The target was an oxidoreductase from Actinomycetes.

Target sequence: MSTALAAAERPTTTVEETVPHAPADTGARPAVGRAATRLADVDPLELRRTFGHFPQGVVVVAAEVDGRPEGLVASTFTIGVSLEPPLATVAVQHSSTTWPKLAGADTELGVSLIGHGQSELCRKIASKDRESRFTGLRTSIGTGGSITLEGAPVTFTTRIYDQVRAGDHDIVVLELLDLAVEDSAEALVFHQSEFKSLGPLSPEA

Starting minibinder sequence: MKYTIEQHILRFINKLIIEGGDTGGAEDTIARLEKAKTADEALAVLQDALDDPINRTITEEEIEDLKADFG

In silico complex, binder last:
């Protein structure tokens, strides 16, 4: 019913119970962070700092292009976009110099989830020395030209399903064609500008 | 929050690897940071990156965080 009218059906806010005598005058706590910030008024630096709070997995997207390995490092890979067909996404910057080569080669693309012991591969693949990026790395090359990294916790063979402009990035939708899992390997995490590993929650922190 | 100069440099390198968008400017900055051994050397590299109109990764506030630790 009703009613509202009556009794302010919200009488549960009877202030007497607010225990004003609950001498909670320990208000030494700063009153920070109560108001949400409108992004139109925000320093772009605050947005970048806020994003750093999100832990992310790290992947390498790679394929053989014109007889050479090409690949890029990304933290924007997202699974579970669709199960039928099986789809994932990765966001790539328009300014990427490698993505145009991968997208234009009409090949399958390998995706390797980077393991916690493989963080140096990220630096090597992002290095200025483009000719040595994949030198000495243990890789597998699929029949469609995909490149995956040996020892990675998870690998996929993929193909581009769709690509959508999203501001200064494209969201690339990848159809997953094959997968492999290395049960003994654990993922690398990128968080607050650091590469970290996963661990169970500790009952005693 | 205090970081050593090596930890500051590594955090900038990691950020450039992940967020630098596979760009020549990010690659150049990483290479120069790898050679930096002091806070002054790192700051010079980071200031050049901040002044690069293509920079989408390094911010003035992050440079100030390094300065706050080393002066």
């Amino acid at each position: 019913m009703s009613t509202a009218l009556a009794a302010a059906e919200r009488p549960t806010t009877t202030v007497e119970e607010t225990v004003p005598h609950a001498p909670a005058d320990t208000g030494a706590r700063p009153a920070v962070g109560r108001a949400a910030t409108r992004l139109a008024d925000v320093d772009p630096l605050e947005l970048r700092r806020t994003f750093g709070h999100f832990p992310q997995g790290v992947v390498v997207v790679a394929a053989e292009v014109d007889g050479r390995p090409e690949g890029l490092v990304a933290s924007t890979f997202t699974i579970g976009v669709s199960l039928e067909p099986p789809l994932a996404t990765v966001a790539v910057q328009h300014s990427s110099t490698t993505w145009p080569k991968l997208a234009g080669a009409d090949t399958e693309l390998g995706v390797s989830l980077i393991g916690h012991g493989q963080s140096e591969l990220c630096r090597k693949i992002a290095s200025k020395d483009r000719e040595s990026r994949f030198t000495g790395l243990r890789t597998s090359i699929g029949t469609g030209g995909s490149i995956t990294l040996e020892g990675a916790p998870v690998t996929f063979t993929t193909r581009i399903y769709d690509q959508v402009r999203a501001g200064d990035h494209d969201i690339v939708v990848l159809e997953l064609l094959d997968l492999a899992v290395e049960d003994s390997a654990e993922a690398l995490v990128f968080h607050q500008s650091e590469f970290k590993s996963l661990g169970p929650l500790s009952p005693e922190a | 929050m205090k970081y050593t100069i090596e930890q500051h440099i590594l955090r900038f390198i990691n950020k450039l690897i992940i967020e630098g968008g596979d760009t020549g400017g990010a690659e150049d900055t990483i290479a120069r940071l790898e050679k930096a051994k002091t806070a002054d050397e790192a700051l010079a590299v980071l200031q050049d990156a901040l002044d690069d109109p293509i920079n989408r990764t390094i911010t003035e506030e992050e440079i100030e965080d390094l300065k706050a630790d080393f002066g």

All structures and binding changes came from a computational model that judged predicted interfaces, and none was measured.

The first variant, D28N+E34H, replaced two acidic residues on helix 2 of the binder. D28 had formed a salt bridge with target K128, and E34 another with target R123. The variant ranked lower than the starting design, which remained the baseline. The model could not place it reliably on the target, so its contacts were unknown. Losing negative charge opposite two basic side chains was a plausible cause, although the effects of the two substitutions could not be separated.

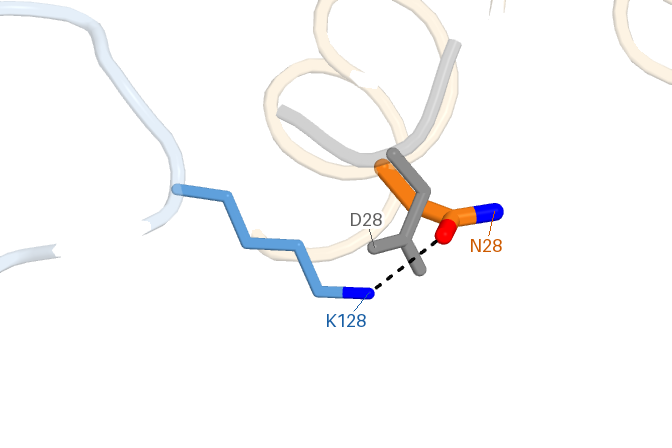
D28N is shown beside target K128, with the old side chain in gray, the new one in orange and the target in blue. Dashes in these pictures mark polar contacts in a single prediction; the text goes by what most predictions agree on, which may be fewer bonds.

N14I+I17W altered binder helix 1. N14 had hydrogen-bonded to the backbone of target S193 and rested against F195, while I17 had nestled among target V73, C122, R123 and A126. The pair was predicted to be strongly deleterious and was not kept. No dependable binding geometry emerged. Tryptophan may have been too bulky for the space that isoleucine filled, and an isoleucine side chain at position 14 could not supply the asparagine's hydrogen bond.

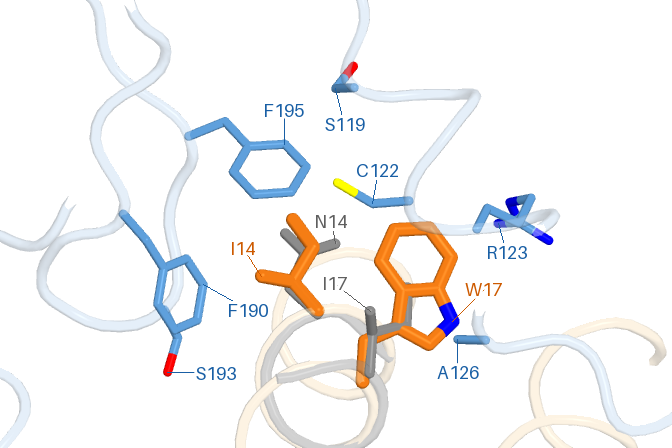
N14I+I17W is shown among target S119, C122, R123, A126, F190, S193 and F195.

In E34Q+I58W, the binder glutamate paired with target R123 became an amide, and a helix 4 isoleucine with no persistent target contact became a tryptophan. By the model, this variant was far less likely to bind, and the baseline stood. Its position on the target was too uncertain for contacts to explain the result. The loss of charge could have mattered, as could the difficulty of accommodating a large ring in helix 4.

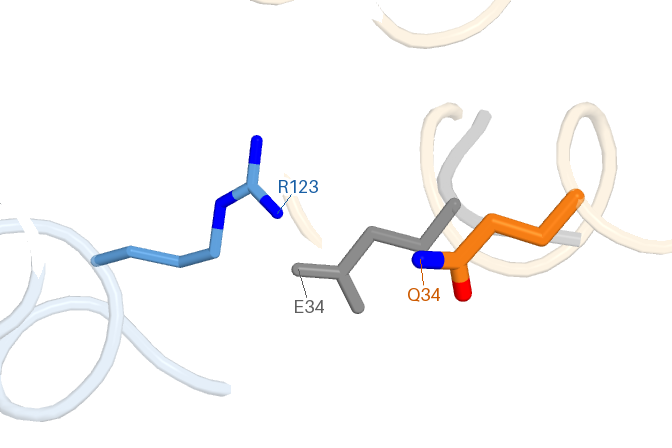
E34Q is shown near target R123, with the variant superimposed on the earlier design's pose.

T59I changed a single residue in binder helix 4, a threonine that had lain against target L45. The substitution was predicted to stabilize the complex, and it entered the baseline. I59 itself made no lasting contact with the target, but its neighbors gained some: binder T57 and E61 met target R48, and binder E60 met L45. Meanwhile, binder R11 lost its salt bridge to target E194, and binder D22 lost some of its contact with target S96 and T97. The benefit therefore seemed indirect, perhaps because isoleucine suits a helix better than threonine and changed how this segment sat.

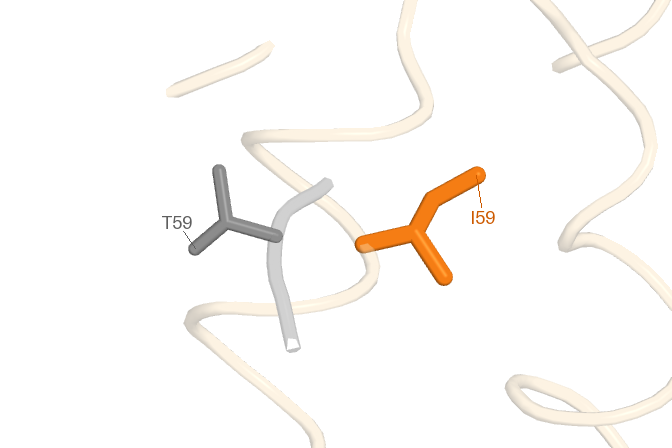
T59I is shown with the old binder superimposed on the new pose and no target residue near enough to draw.

E27R reversed a charge on binder helix 2, where the glutamate had leaned on target K128 and hydrogen-bonded to its backbone. The variant was predicted to bind much more weakly and was set aside. R27 found a hydrogen bond to the backbone of target S127, but it also lay close to target R133, and binder E61 no longer rested on target R48. Repulsion between the two arginines was the likeliest explanation, since this part of the target was already rich in positive charge.

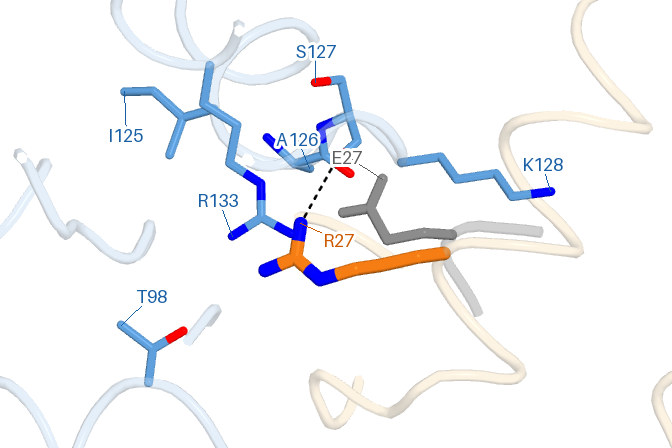
E27R is shown with target residues including S127, K128 and R133, with the old binder superimposed on the new pose.

T23S+G24A modified the junction between a binder loop and helix 2. T23 had only grazed target A126 and K128, and G24 had grazed K128. This variant ranked higher, and both substitutions joined T59I in the baseline. S23 made only glancing contact with target K128 and A24 had no steady partner, but the backbone of binder G20 gained a hydrogen bond to target Q93. Direct contacts explained little. Alanine may have steadied the start of the helix, or serine may have let the loop settle differently.

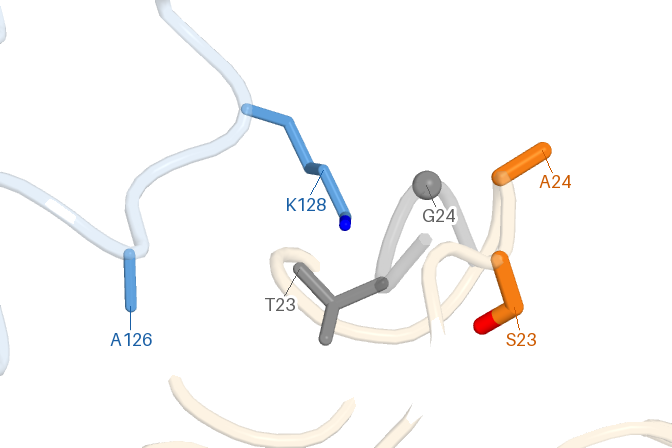
T23S+G24A is shown beside target A126 and K128.

The next variant was R11E+E19D, on binder helix 1. R11 had hydrogen-bonded to the backbone of target Q192 and lain along S193 and E194. E19 had formed a salt bridge with target R48, touched F190 and bonded through its own backbone to Q93. The pair was predicted to destabilize the complex greatly and was dropped. In a shifted pose, E11 faced the like charge of target E194, while D19 kept its contacts with Q93 and F190 but lost the salt bridge. Binder N14, G20 and E27 also lost hydrogen bonds. Both repulsion at position 11 and the shorter reach of aspartate could have contributed.

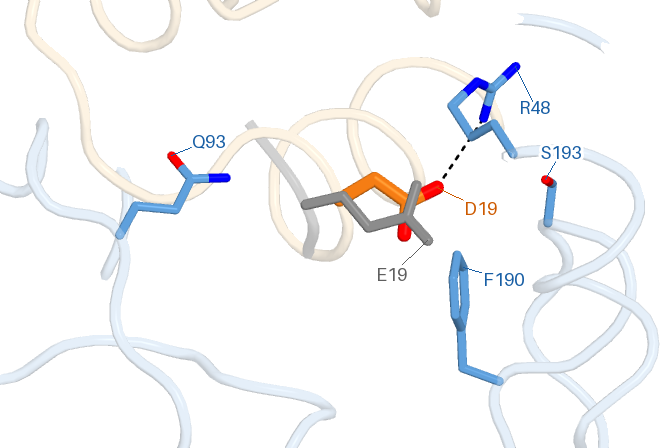
E19D is shown with target R48, Q93, F190 and S193.

E19D+E61F combined the same shortening of binder E19 with an aromatic residue in helix 4. In the baseline, both glutamates had formed salt bridges with target R48. The variant ranked far lower, leaving the baseline unchanged. The binder shifted again, and this time D19 held on to target R48 but lost Q93 and F190, while F61 settled against target L45. Together with the preceding variant, this suggested that aspartate could not span all the partners of E19, although E19D was never tested alone.

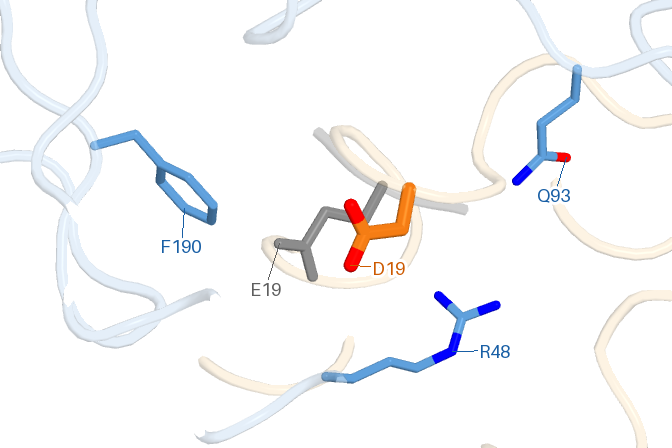
E19D is shown with target R48, Q93 and F190.

E61Q removed the charge from the binder glutamate paired with target R48 while preserving its size. The substitution was predicted to be neutral and was not carried forward. Q61 lay against target R49, binder T57 gained a hydrogen bond to R48, and binder E19 lost its salt bridge to that arginine. A negative charge at position 61 thus appeared dispensable, possibly because other contacts compensated.

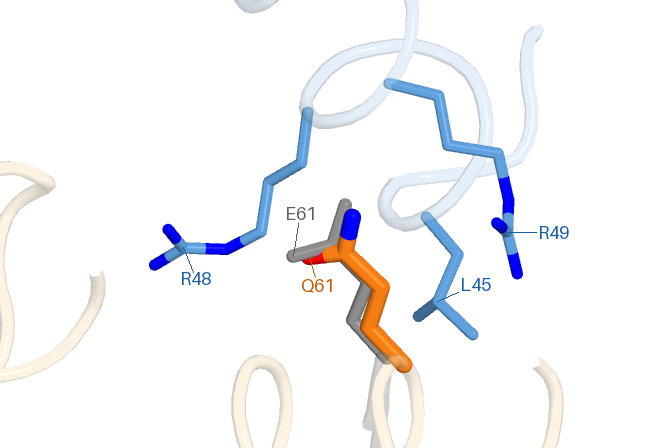
E61Q is shown near target L45, R48 and R49.

I18M+D22T changed binder helix 1 and the loop after it. I18 had occupied a hydrophobic patch formed by target V58, F190 and F195, and D22 had hydrogen-bonded to the side chain and backbone of target T97. The model made this variant much less likely to bind, and it was discarded. M18 retained the patch and also reached target V73 and S75, whereas T22 merely touched S96. Binder R11 and N14 lost their hydrogen bonds to the target backbone. The lost polar interactions may have outweighed the wider contact, or flexible methionine may itself have fitted less well.

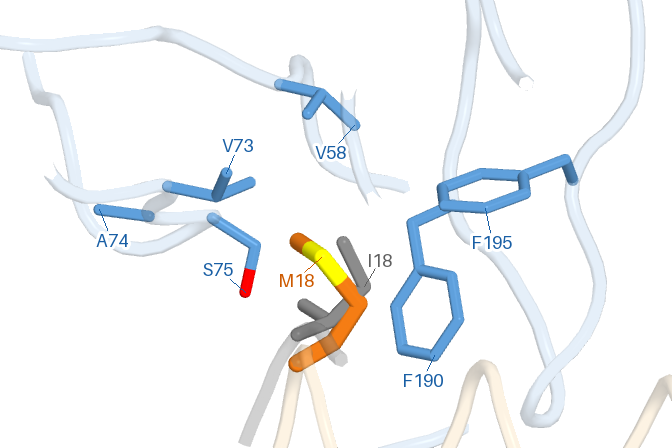
I18M is shown among target V58, V73, A74, S75, F190 and F195.

N14D+E27L added a negative charge to binder helix 1 and removed one from helix 2. N14 had contacted target F195 and the backbone of S193, and E27 had touched target K128 and bonded to its backbone. The variant was predicted to bind more tightly and became the baseline. In an altered pose, D14 formed a salt bridge with target R123 while still touching F195, and L27 lay against target A126 and K128. Binder D22 gained contact with target L72 and a hydrogen bond to S96, although binder R11 let go of target Q192 and S193. Aspartate plausibly complemented the arginine, and leucine suited the alanine and the lysine's hydrocarbon stem, but neither could be credited alone.

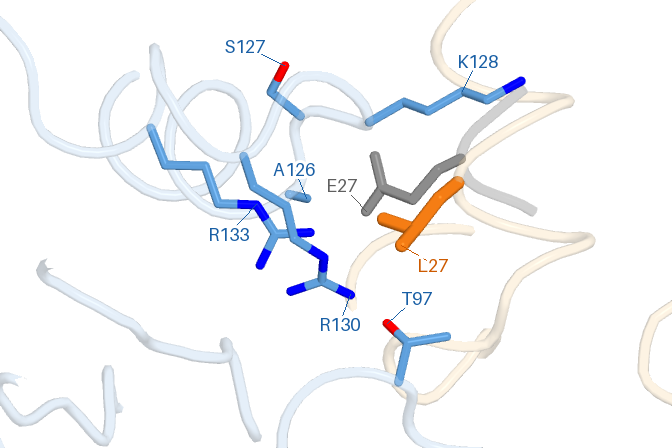
E27L is shown with target residues including A126, K128, R130 and R133, with the old binder superimposed on the new pose.

E34A+E61K replaced two binder glutamates. By this stage E34 only brushed target R123, while E61 rested on target L45 and formed a salt bridge with R49. The combination was predicted to be deleterious and was not retained. A34 had no regular target contact, and K61 stayed on L45 but brought its positive charge close to R49. Because glutamine had been tolerated at position 61, repulsion seemed a better explanation than the missing salt bridge, though E34A may also have carried a cost.

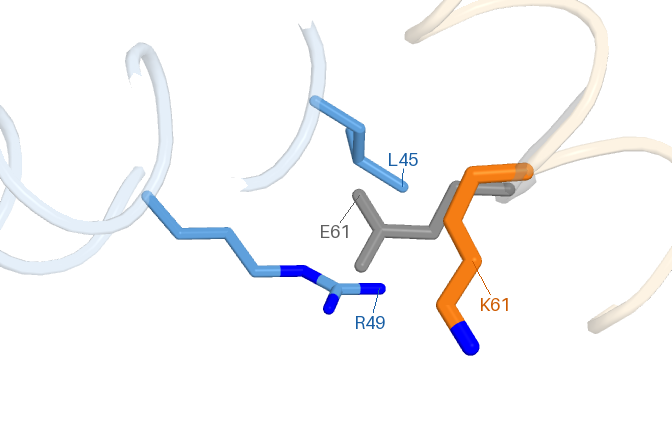
E61K is shown beside target L45 and R49.

D28E lengthened the acidic side chain on binder helix 2 that paired with target K128. The variant ranked about level with the baseline, which kept D28. E28 made the same salt bridge, presumably because the flexible lysine could accommodate either length.

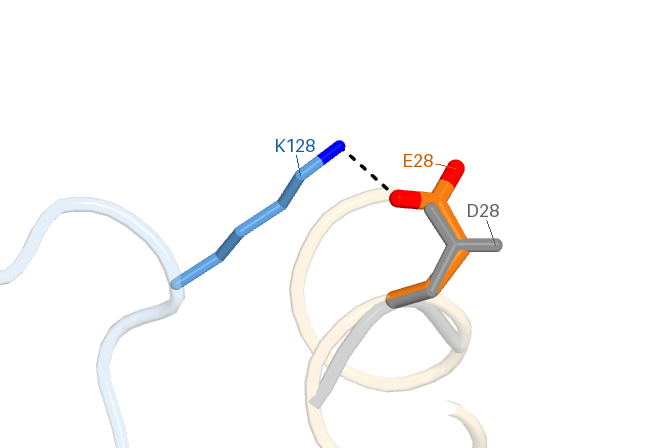
D28E is shown beside target K128.

D22H+E61D altered the binder's loop and helix 4. D22 had hydrogen-bonded to target S96, T97 and T98, touched L72 and formed a salt bridge with R133, while E61 had contacted target L45 and R49. Weaker binding was predicted, so the baseline stayed. D61 preserved the glutamate's contacts. H22 kept hydrogen bonds to target T97 and T98 and reached I125 and the backbone of V73, but it lost S96 and the salt bridge. This pointed tentatively to position 22, where a compact carboxylate seemed better matched to the surrounding hydrogen-bond donors.

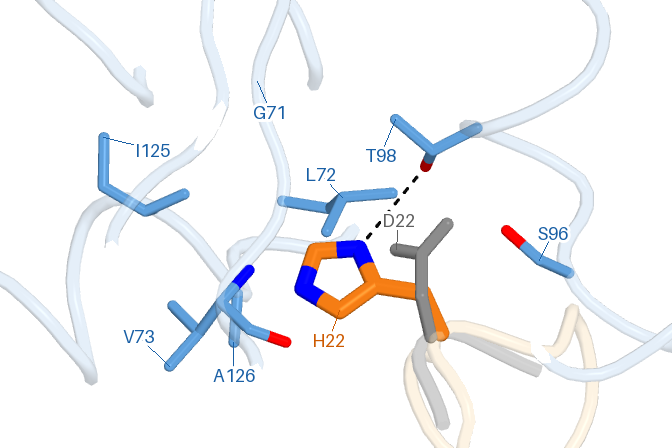
D22H is shown among target residues including L72, V73, S96, T98 and I125.

I17T+E61Y placed a small polar residue in binder helix 1 and an aromatic one in helix 4. I17 had fitted against target V73, C122, R123 and A126, and E61 had touched target L45 and paired with R49. The variant ranked far lower and was not adopted. T17 retained only V73 and A126, while Y61 stayed against L45 without the salt bridge. Poorer hydrophobic filling at position 17 was a likely cause, although a penalty from the bulky tyrosine could not be excluded.

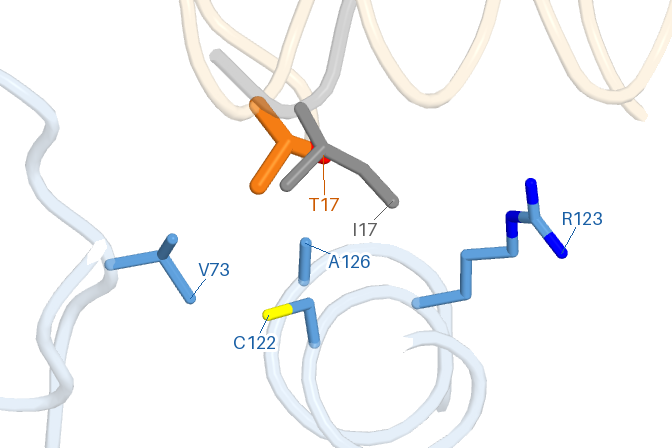
I17T is shown among target V73, C122, R123 and A126.

The best design overall carried N14D+T23S+G24A+E27L+T59I. It ranked far higher than the starting design, and its interface was predicted with confidence.

Final sequence: MKYTIEQHILRFIDKLIIEGGDSAGALDTIARLEKAKTADEALAVLQDALDDPINRTIIEEEIEDLKADFG

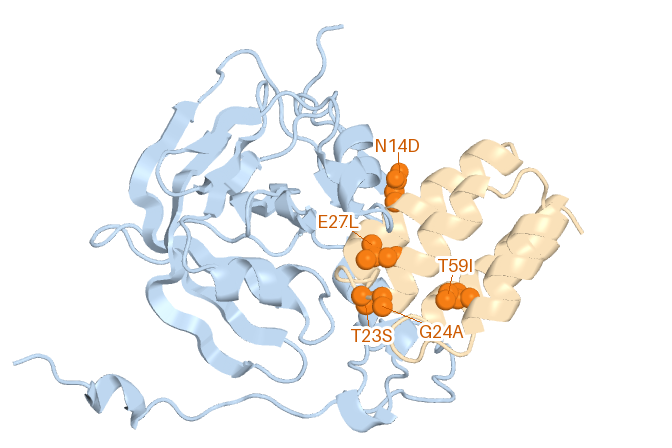
The whole final complex is shown with the target in pale blue, the binder in pale orange and the side chains that differ from the start as orange spheres.

The predictions favored a binder with a hydrophobic center on helix 1: I17 against target V73, C122, R123 and A126, and I18 against target V58, F190 and F195. Around it they favored complementary charges, with binder R11 opposite target E194, D14 opposite R123, a full-length glutamate at 19 opposite R48, and either acid at 28 opposite K128. In the binder loop, aspartate at 22 suited target S96, T97, T98 and R133, and nearby, leucine at 27 suited target A126 and K128. Binder T59I and T23S+G24A were also favored, apparently through their effects on neighboring residues.

The clearest thing to avoid, by the model, was arginine at binder position 27, beside the target's basic residues. Evidence from paired substitutions was less certain, but it argued against a much larger or a polar residue at 17, an acid at 11, a shorter acid at 19, and replacement of D22 or E34. Binder position 61 accepted glutamate or glutamine, whereas variants carrying lysine, aspartate or an aromatic ring there all ranked lower, each in the company of another substitution.